# Fitting a minibinder to a beta/gamma crystallin

The surface this binder covers on beta/gamma crystallin from Cytophagales combines an acidic stretch, two phenylalanines and the tail of the chain. The binder is a 65-residue helical protein that meets this surface with its second and third helices. All structures and binding outcomes here are computed predictions, and none comes from an assay.

Target sequence: MISFILTLLIWSWSDSNTSSTQIDPCEIYGKVYIESNPRFAHFRVYEDDSEAFADIIIFEEQNSLYADEVGHWSFVDDRDFADVYIYFEKDRNMADFAVYYTEYASFAGCNR

Starting binder: QSEEELLRIMRREARKGRSPRSAYSGVYQYFRARVIEQGGDPKAFRAFQRANRPAFEQVRAELEQ

Structure prediction before any mutation:
């Protein structure tokens, strides 16, 4: 199990033409830091104005302890406290995936 | 079968859209509203989507051609 994971990571790293490994937005949750430079972000993300086209529906948690399942994101202003660094793209074609914000926690989650 | 009926309804609703994007958004919102109304819970729609993912993907692909 663990050795396969390490092998996949090495393959992904040696396939340097992609800026990221296999991306599954349906595994992302927790404390999010908004990067100002896409070079330093883990993911480049597009905010879609239609829920139908988002890969993941996001509920913004005000308390980071509640950002504990897929689609529950708590934005932090200190990179050292963040679980993931995200740059918000203005062009969907430049983004790794799309998100849509919901005001209802029960709507949050994978949309794939 | 129920998938065939689902696709028929999806295609009916898609025809109400004026563009590929608005057509798919309309299909999505149609089922979201009805499934939540019947289930009383937004999570009902997520379960419906996962159970019927191939049909949603097929209709989206048809509209984007």
């Amino acid at each position: 199990m663990i050795s396969f994971i390490l092998t996949l990571l090495i393959w992904s790293w040696s396939d340097s033409n992609t800026s990221s490994t296999q991306i599954d937005p349906c595994e992302i949750y927790g404390k999010v830091y908004i990067e100002s430079n896409p070079r330093f972000a883990h993911f480049r993300v597009y905010e879609d104005d239609s829920e139908a086209f988002a890969d993941i529906i996001i509920f913004e948690e005000q308390n980071s302890l509640y950002a504990d399942e897929v689609g529950h994101w708590s934005f932090v202003d200190d990179r050292d406290f963040a679980d993931v660094y995200i740059y918000f793209e203005k062009d969907r074609n430049m983004a790794d995936f799309a998100v849509y914000y919901t005001e209802y926690a029960s709507f949050a989650g994978c949309n794939r | 079968q129920s998938e065939e009926e689902l696709l028929r309804i999806m295609r009916r609703e898609a025809r109400k859209g004026r563009s590929p994007r608005s057509a798919y958004s309309g299909v999505y919102q149609y089922f979201r509203a009805r499934v939540i109304e019947q289930g009383g819970d937004p999570k009902a729609f997520r379960a419906f989507q996962r159970a019927n993912r191939p049909a949603f993907e097929q209709v989206r692909a048809e509209l984007e051609q």

Each trial edits the current lead, meaning the best design so far.

## Trial 1: R60K

Q: True or false: R60K strengthens predicted binding.

A: False; predicted binding is essentially unchanged. Binder Arg60, in helix 3, rests against target Phe53, and lysine does the same. Both have a long hydrocarbon stem, which probably suits the ring. The starting design remains the current lead.

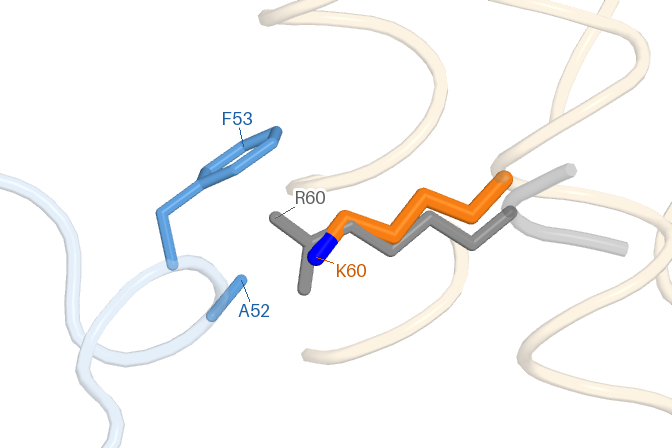
R60K near target Ala52 and Phe53, with the old side chain gray, the new one orange and target residues blue. These views use one predicted model apiece and draw its polar contacts as dashes; the discussion ignores those that don't recur across predictions.

## Trial 2: R21D, S25K and R50M

Q: Would the R21D, S25K and R50M variant be a stronger or weaker candidate?

A: Far weaker, the prediction suggests, with no reliable bound arrangement. In helix 2 of the current lead, Arg21 forms salt bridges with target Asp48 and Asp49, and Ser25 hydrogen-bonds to target Ser50. Binder Arg50, in helix 3, only grazes the tail. An aspartate facing two acids may be repelled, though the edits cannot be judged separately.

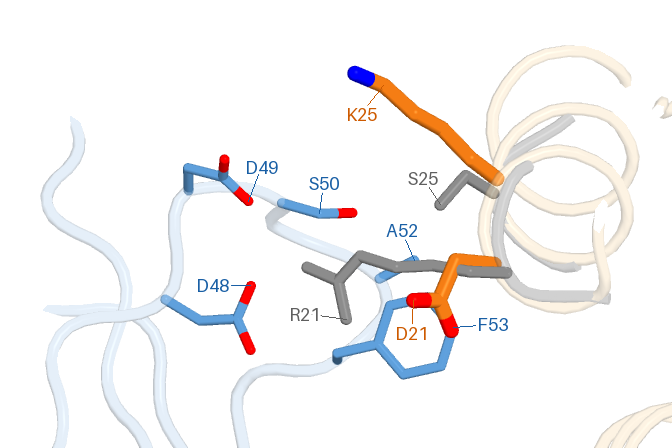
R21D and S25K overlaid on the earlier pose, near target Asp48, Asp49 and Ser50.

## Trial 3: P42V

Q: Does P42V weaken modelled binding?

A: No, modelled binding looks unaffected. Binder Pro42, in helix 3, lies against target Ser106 and Phe107, while valine keeps only Phe107. The binder shifts, bringing its Arg50 against target Arg112 and breaking its Gln49 hydrogen bond to target Asn111. These changes may cancel out, and proline stays.

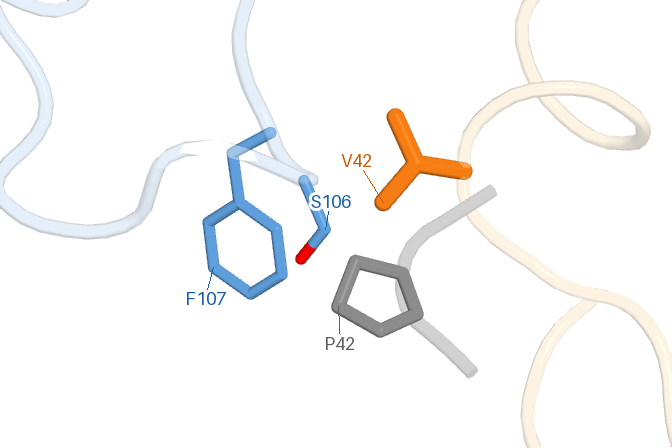
P42V beside target Ser106 and Phe107.

## Trial 4: S25I and R53Q

Q: Might the S25I and R53Q variant be expected to bind more poorly?

A: Yes, much poorer binding is expected, and its placement is uncertain. Isoleucine lacks the hydroxyl that binder Ser25 offers target Ser50. Binder Arg53, in helix 3, leans on target Arg112 and bonds to its backbone, which the shorter glutamine may not manage. Either edit could be responsible.

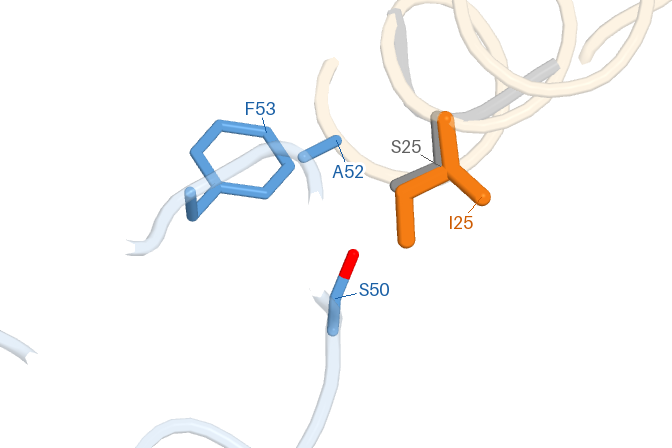
S25I overlaid on the earlier pose, near target Ser50, Ala52 and Phe53.

## Trial 5: S25Q, R32N and P42F

Q: Assuming the S25Q, R32N and P42F variant were built, would it beat the current lead?

A: Probably not; it is predicted to fall short. Binder Gln25 still bonds to target Ser50, and binder Phe42 keeps proline's partners. In helix 2, however, Asn32 loses arginine's salt bridge to target Glu51 and its contact with target Phe107. The binder also shifts, putting its Arg53 near the like charge of target Arg112. Both effects may contribute.

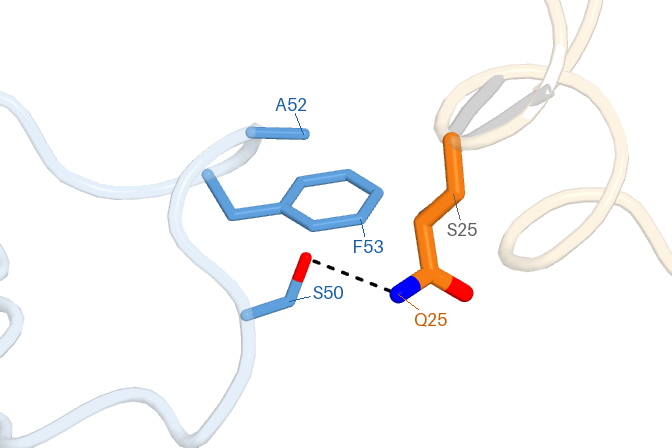
S25Q near target Ser50, Ala52 and Phe53, with the old binder overlaid on the new pose.

## Trial 6: Q49R and R50Q

Q: True or false: Q49R with R50Q strengthens predicted binding.

A: True, predicted binding improves, and both helix 3 edits enter the current lead. Where binder Gln49 simply hydrogen-bonds to target Asn111, Arg49 also reaches that residue's backbone and lies against it. Binder Gln50 turns a glancing contact into a bond to the backbone of target Arg112.

Elsewhere, binder Arg46 gains a bond to the backbone of target Cys110, binder Arg53 releases target Arg112, and binder Tyr28 stops packing against target Asn111. Better bonding along the tail plausibly outweighs the losses, since loops often leave backbone groups available.

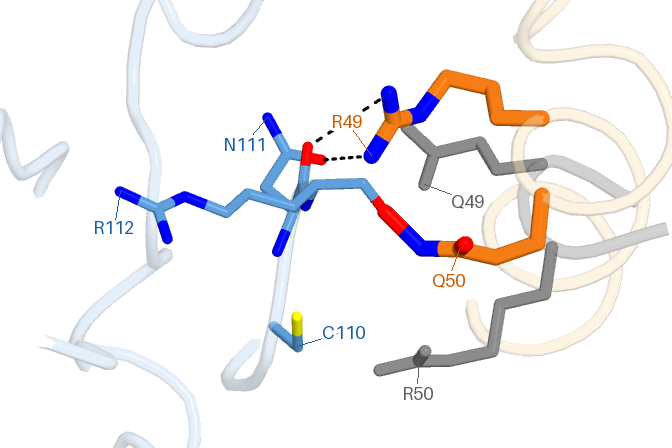
Q49R and R50Q beside target Cys110, Asn111 and Arg112.

## Trial 7: K43M

Q: Would the K43M variant be a stronger or weaker candidate?

A: Much weaker, by prediction, and it cannot be placed with confidence. Binder Lys43, in helix 3, has no lasting contact with the target, so the contacts do not explain this result. Lysine stays.

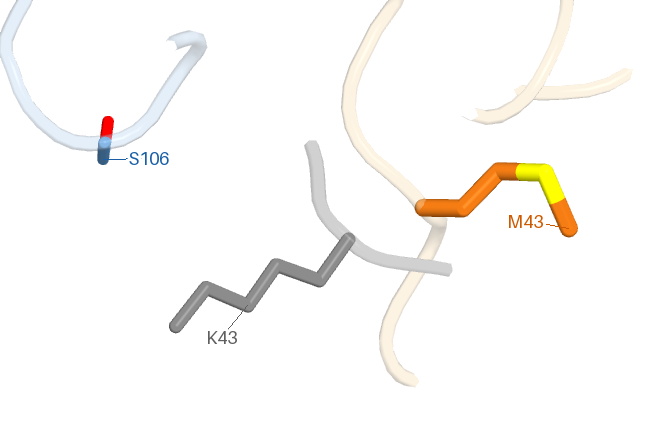
K43M overlaid on the earlier pose, near target Ser106.

## Trial 8: R21Y, R32Y and E57Q

Q: Do R21Y, R32Y and E57Q weaken computed binding?

A: Yes, computed binding drops sharply, leaving the new contacts uncertain. The edits remove the salt bridges of binder Arg21 and Arg32, introduce two bulky rings, and neutralize binder Glu57, a helix 3 residue with no steady target partner. This trial cannot tell which change matters.

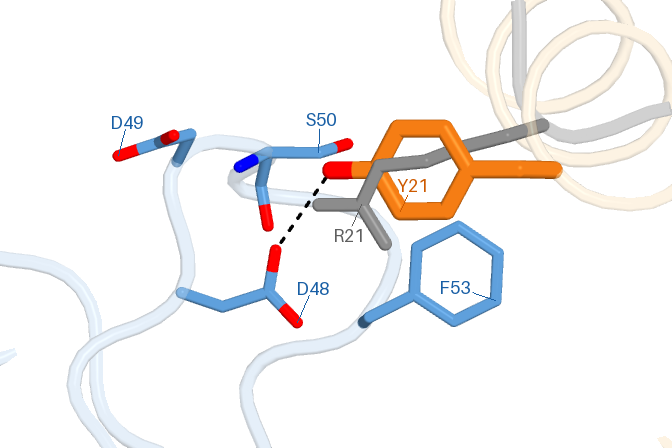
R21Y near target Asp48, Asp49, Ser50 and Phe53.

## Trial 9: Y28Q and R60E

Q: Might the Y28Q and R60E variant be expected to bind more poorly?

A: Yes, far poorer binding is expected, with no dependable pose. Binder Tyr28, in helix 2, hydrogen-bonds to target Glu51 and Asn111 while its ring covers Glu51 and Ala52. Glutamine lacks that ring, and binder Glu60 brings a negative charge toward target Phe53 in the acidic stretch. Either could hurt.

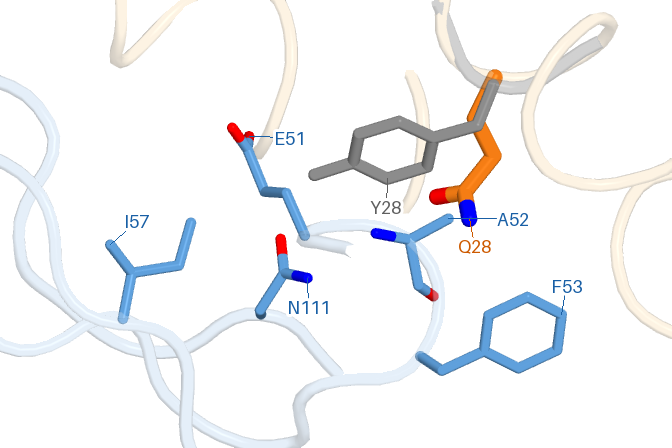
Y28Q overlaid on the earlier pose, near target Glu51, Ala52 and Asn111.

## Trial 10: R21G, P42I and K43R

Q: If built, would the R21G, P42I and K43R variant outdo the current lead?

A: Probably not; it is predicted to fall far short, without a clear docking position. Glycine leaves binder position 21 no side chain to reach target Asp48 or Phe53 and can destabilize a helix. That is a plausible cause, but replacing binder Pro42, beside target Phe107, or binder Lys43 may also count.

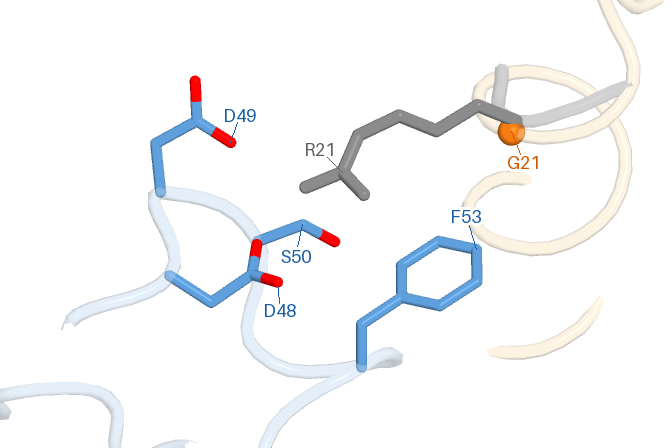
R21G overlaid on the earlier pose, near target Asp48, Asp49 and Phe53.

## Trial 11: R21T, P42S and R49G

Q: True or false: R21T, P42S and R49G together strengthen predicted binding.

A: False; predicted binding gets much weaker, and no convincing complex emerges. The binder gives up two long arginines, one reaching target Asp48 and Asp49, the other target Asn111. Serine also offers target Phe107 less nonpolar surface than proline. Lost reach at several sites may explain the drop.

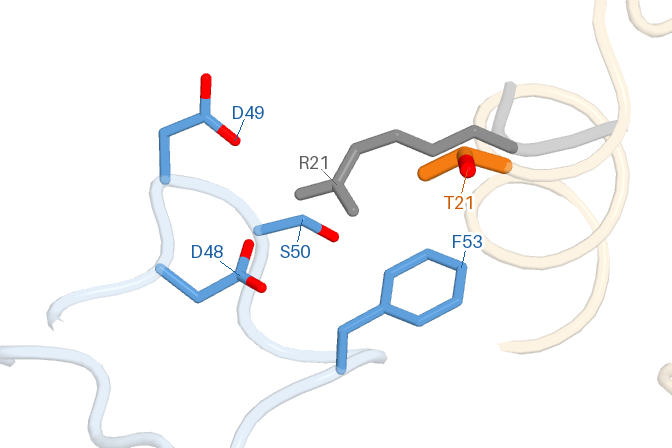
R21T overlaid on the earlier pose, near target Asp48, Asp49 and Phe53.

## Trial 12: S25I and Y28W

Q: Would S25I with Y28W make a stronger or weaker candidate?

A: Far weaker, as modelled. Binder Ile25 touches target Phe53, and binder Trp28 sits against target Glu51, Ala52 and Asn111, but the hydrogen bonds from both positions disappear. This suggests that nonpolar bulk is a poor substitute for hydroxyls on such a polar patch.

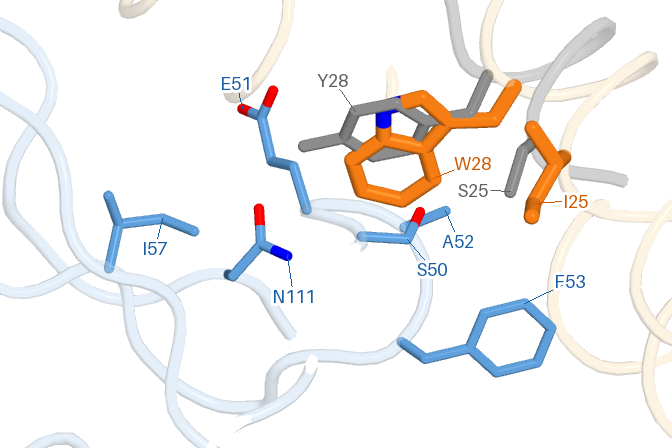
S25I and Y28W near target Ser50, Glu51, Phe53 and Asn111.

## Trial 13: Y28T

Q: Does Y28T weaken predicted binding?

A: Yes, predicted binding falls steeply, and the binder's position becomes uncertain. This lone edit isolates the importance of binder Tyr28. Threonine also has a hydroxyl, but is probably too short to link target Glu51 and Asn111 or cover target Ala52.

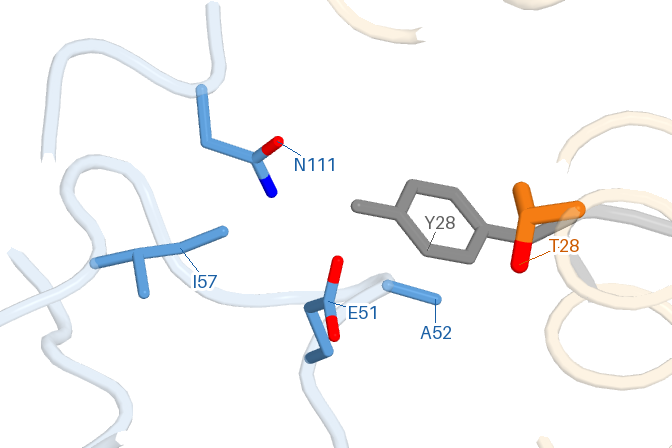
Y28T overlaid on the earlier pose, near target Glu51, Ala52 and Asn111.

## Trial 14: Y28W and R49W

Q: Might the Y28W and R49W variant be expected to bind more poorly?

A: Yes, a large loss is expected, and no trustworthy pose appears. Binder Tyr28 and Arg49 both hydrogen-bond to target Asn111. Two rigid tryptophans may crowd that residue while offering it fewer bonding groups.

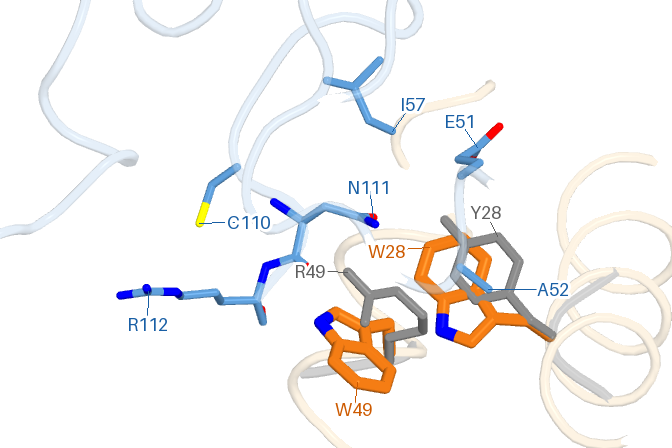
Y28W and R49W overlaid on the earlier pose, near target Glu51, Asn111 and Arg112.

## Trial 15: R32D and R49S

Q: Assuming the R32D and R49S variant were built, would it beat the current lead?

A: Probably not; it is predicted to trail far behind, with its placement unresolved. Binder Asp32 puts an acid where arginine pairs with target Glu51, inviting repulsion. Binder Ser49 probably cannot match arginine's reach to target Asn111. The trial 6 design remains the current lead.

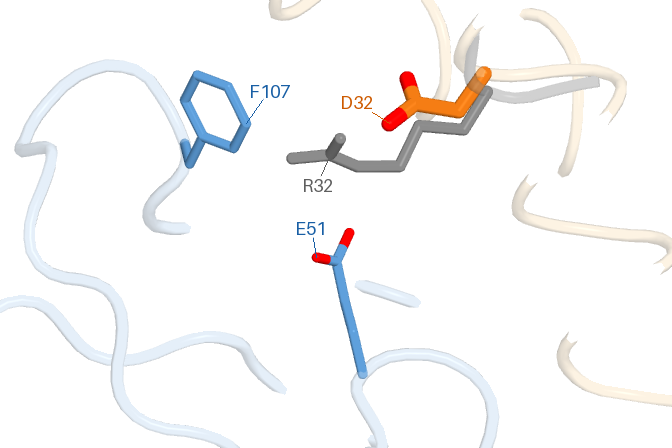
R32D overlaid on the earlier pose, near target Glu51 and Phe107.

## Trial 16: R21Y, R32M and Q50R

Q: True or false: R21Y, R32M and Q50R together strengthen predicted binding.

A: True, predicted binding improves, and all three carry forward. Binder Tyr21 trades salt bridges for hydrogen bonds to target Asp48 and the Ser50 backbone, and lies against target Ser50 and Phe53. Binder Met32 loses its position's salt bridge and only brushes target Glu51. The restored binder Arg50 keeps the backbone bond to target Arg112 and adds packing, while binder Arg46 moves a bond from target Cys110 to Asn111.

No single edit earns the credit, but those salt bridges appear dispensable here. R21Y also occurs in trial 8, so its companions probably decide how it fares.

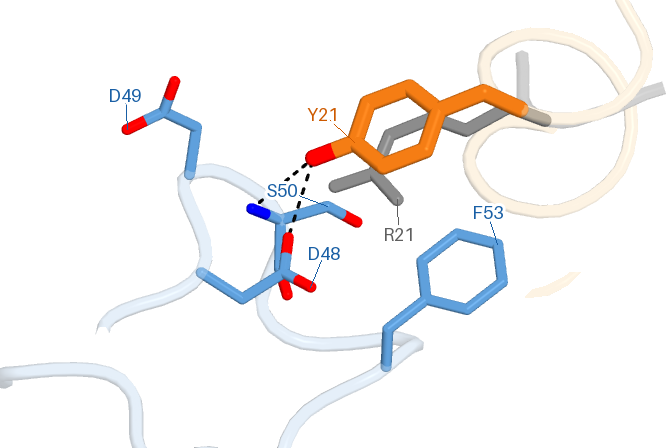
R21Y beside target Asp48, Asp49, Ser50 and Phe53.

## Trial 17: S25T

Q: Would the S25T variant be a stronger or weaker candidate?

A: Stronger, the prediction suggests, and it becomes the current lead. Binder Thr25 keeps serine's hydrogen bond to target Ser50 and also nestles against that residue. The added methyl probably improves the fit while preserving the hydroxyl that isoleucine lacks.

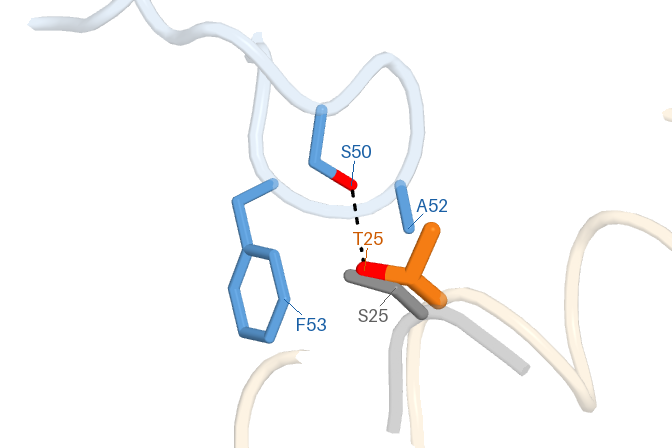
S25T beside target Ser50, Ala52 and Phe53.

## What this target wants from a binder

The best design comes from trial 17 and differs from the start by R21Y, S25T, R32M and Q49R. It is predicted to bind far better than the starting binder, with a confidently modelled interface.

Final binder: QSEEELLRIMRREARKGRSPYSAYTGVYQYFMARVIEQGGDPKAFRAFRRANRPAFEQVRAELEQ

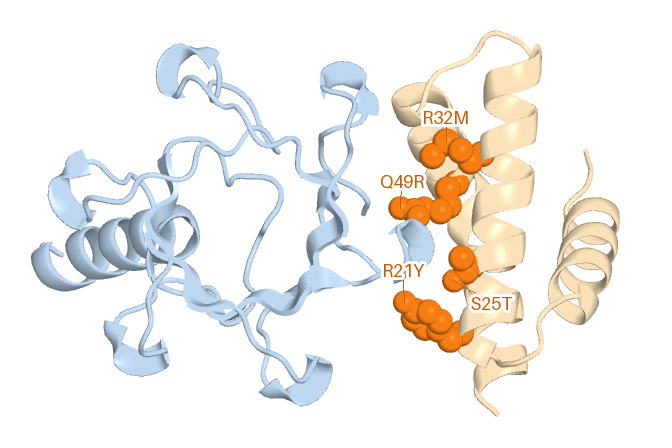
The final complex, with the target pale blue, the binder pale orange and side chains that differ from the start as orange spheres.

On binder helix 2, the predictions favor side chains that both pack and hydrogen-bond. Tyr21 meets target Asp48, Ser50 and Phe53, Thr25 fits target Ser50, and Tyr28 links target Glu51 and Asn111. Binder Tyr24, never edited, adds a ring against target Ala52 and Phe53.

On binder helix 3, they favor long hydrogen-bond donors. Arg46, Arg49 and Arg50 bond to the backbone of target Phe107, Asn111 and Arg112 respectively, and Arg46 also pairs with target Glu51. Hydrocarbon surface suits the target's two phenylalanines, supplied by proline or valine at binder position 42 and arginine or lysine at 60.

The predictions argue most directly against threonine at binder position 28 and, for unclear reasons, methionine at 43. Combined edits suggest, less firmly, avoiding acids facing the acidic stretch, small residues at 21 or 49, isoleucine at 25, and tryptophan in place of the binder's hydrogen-bonding side chains.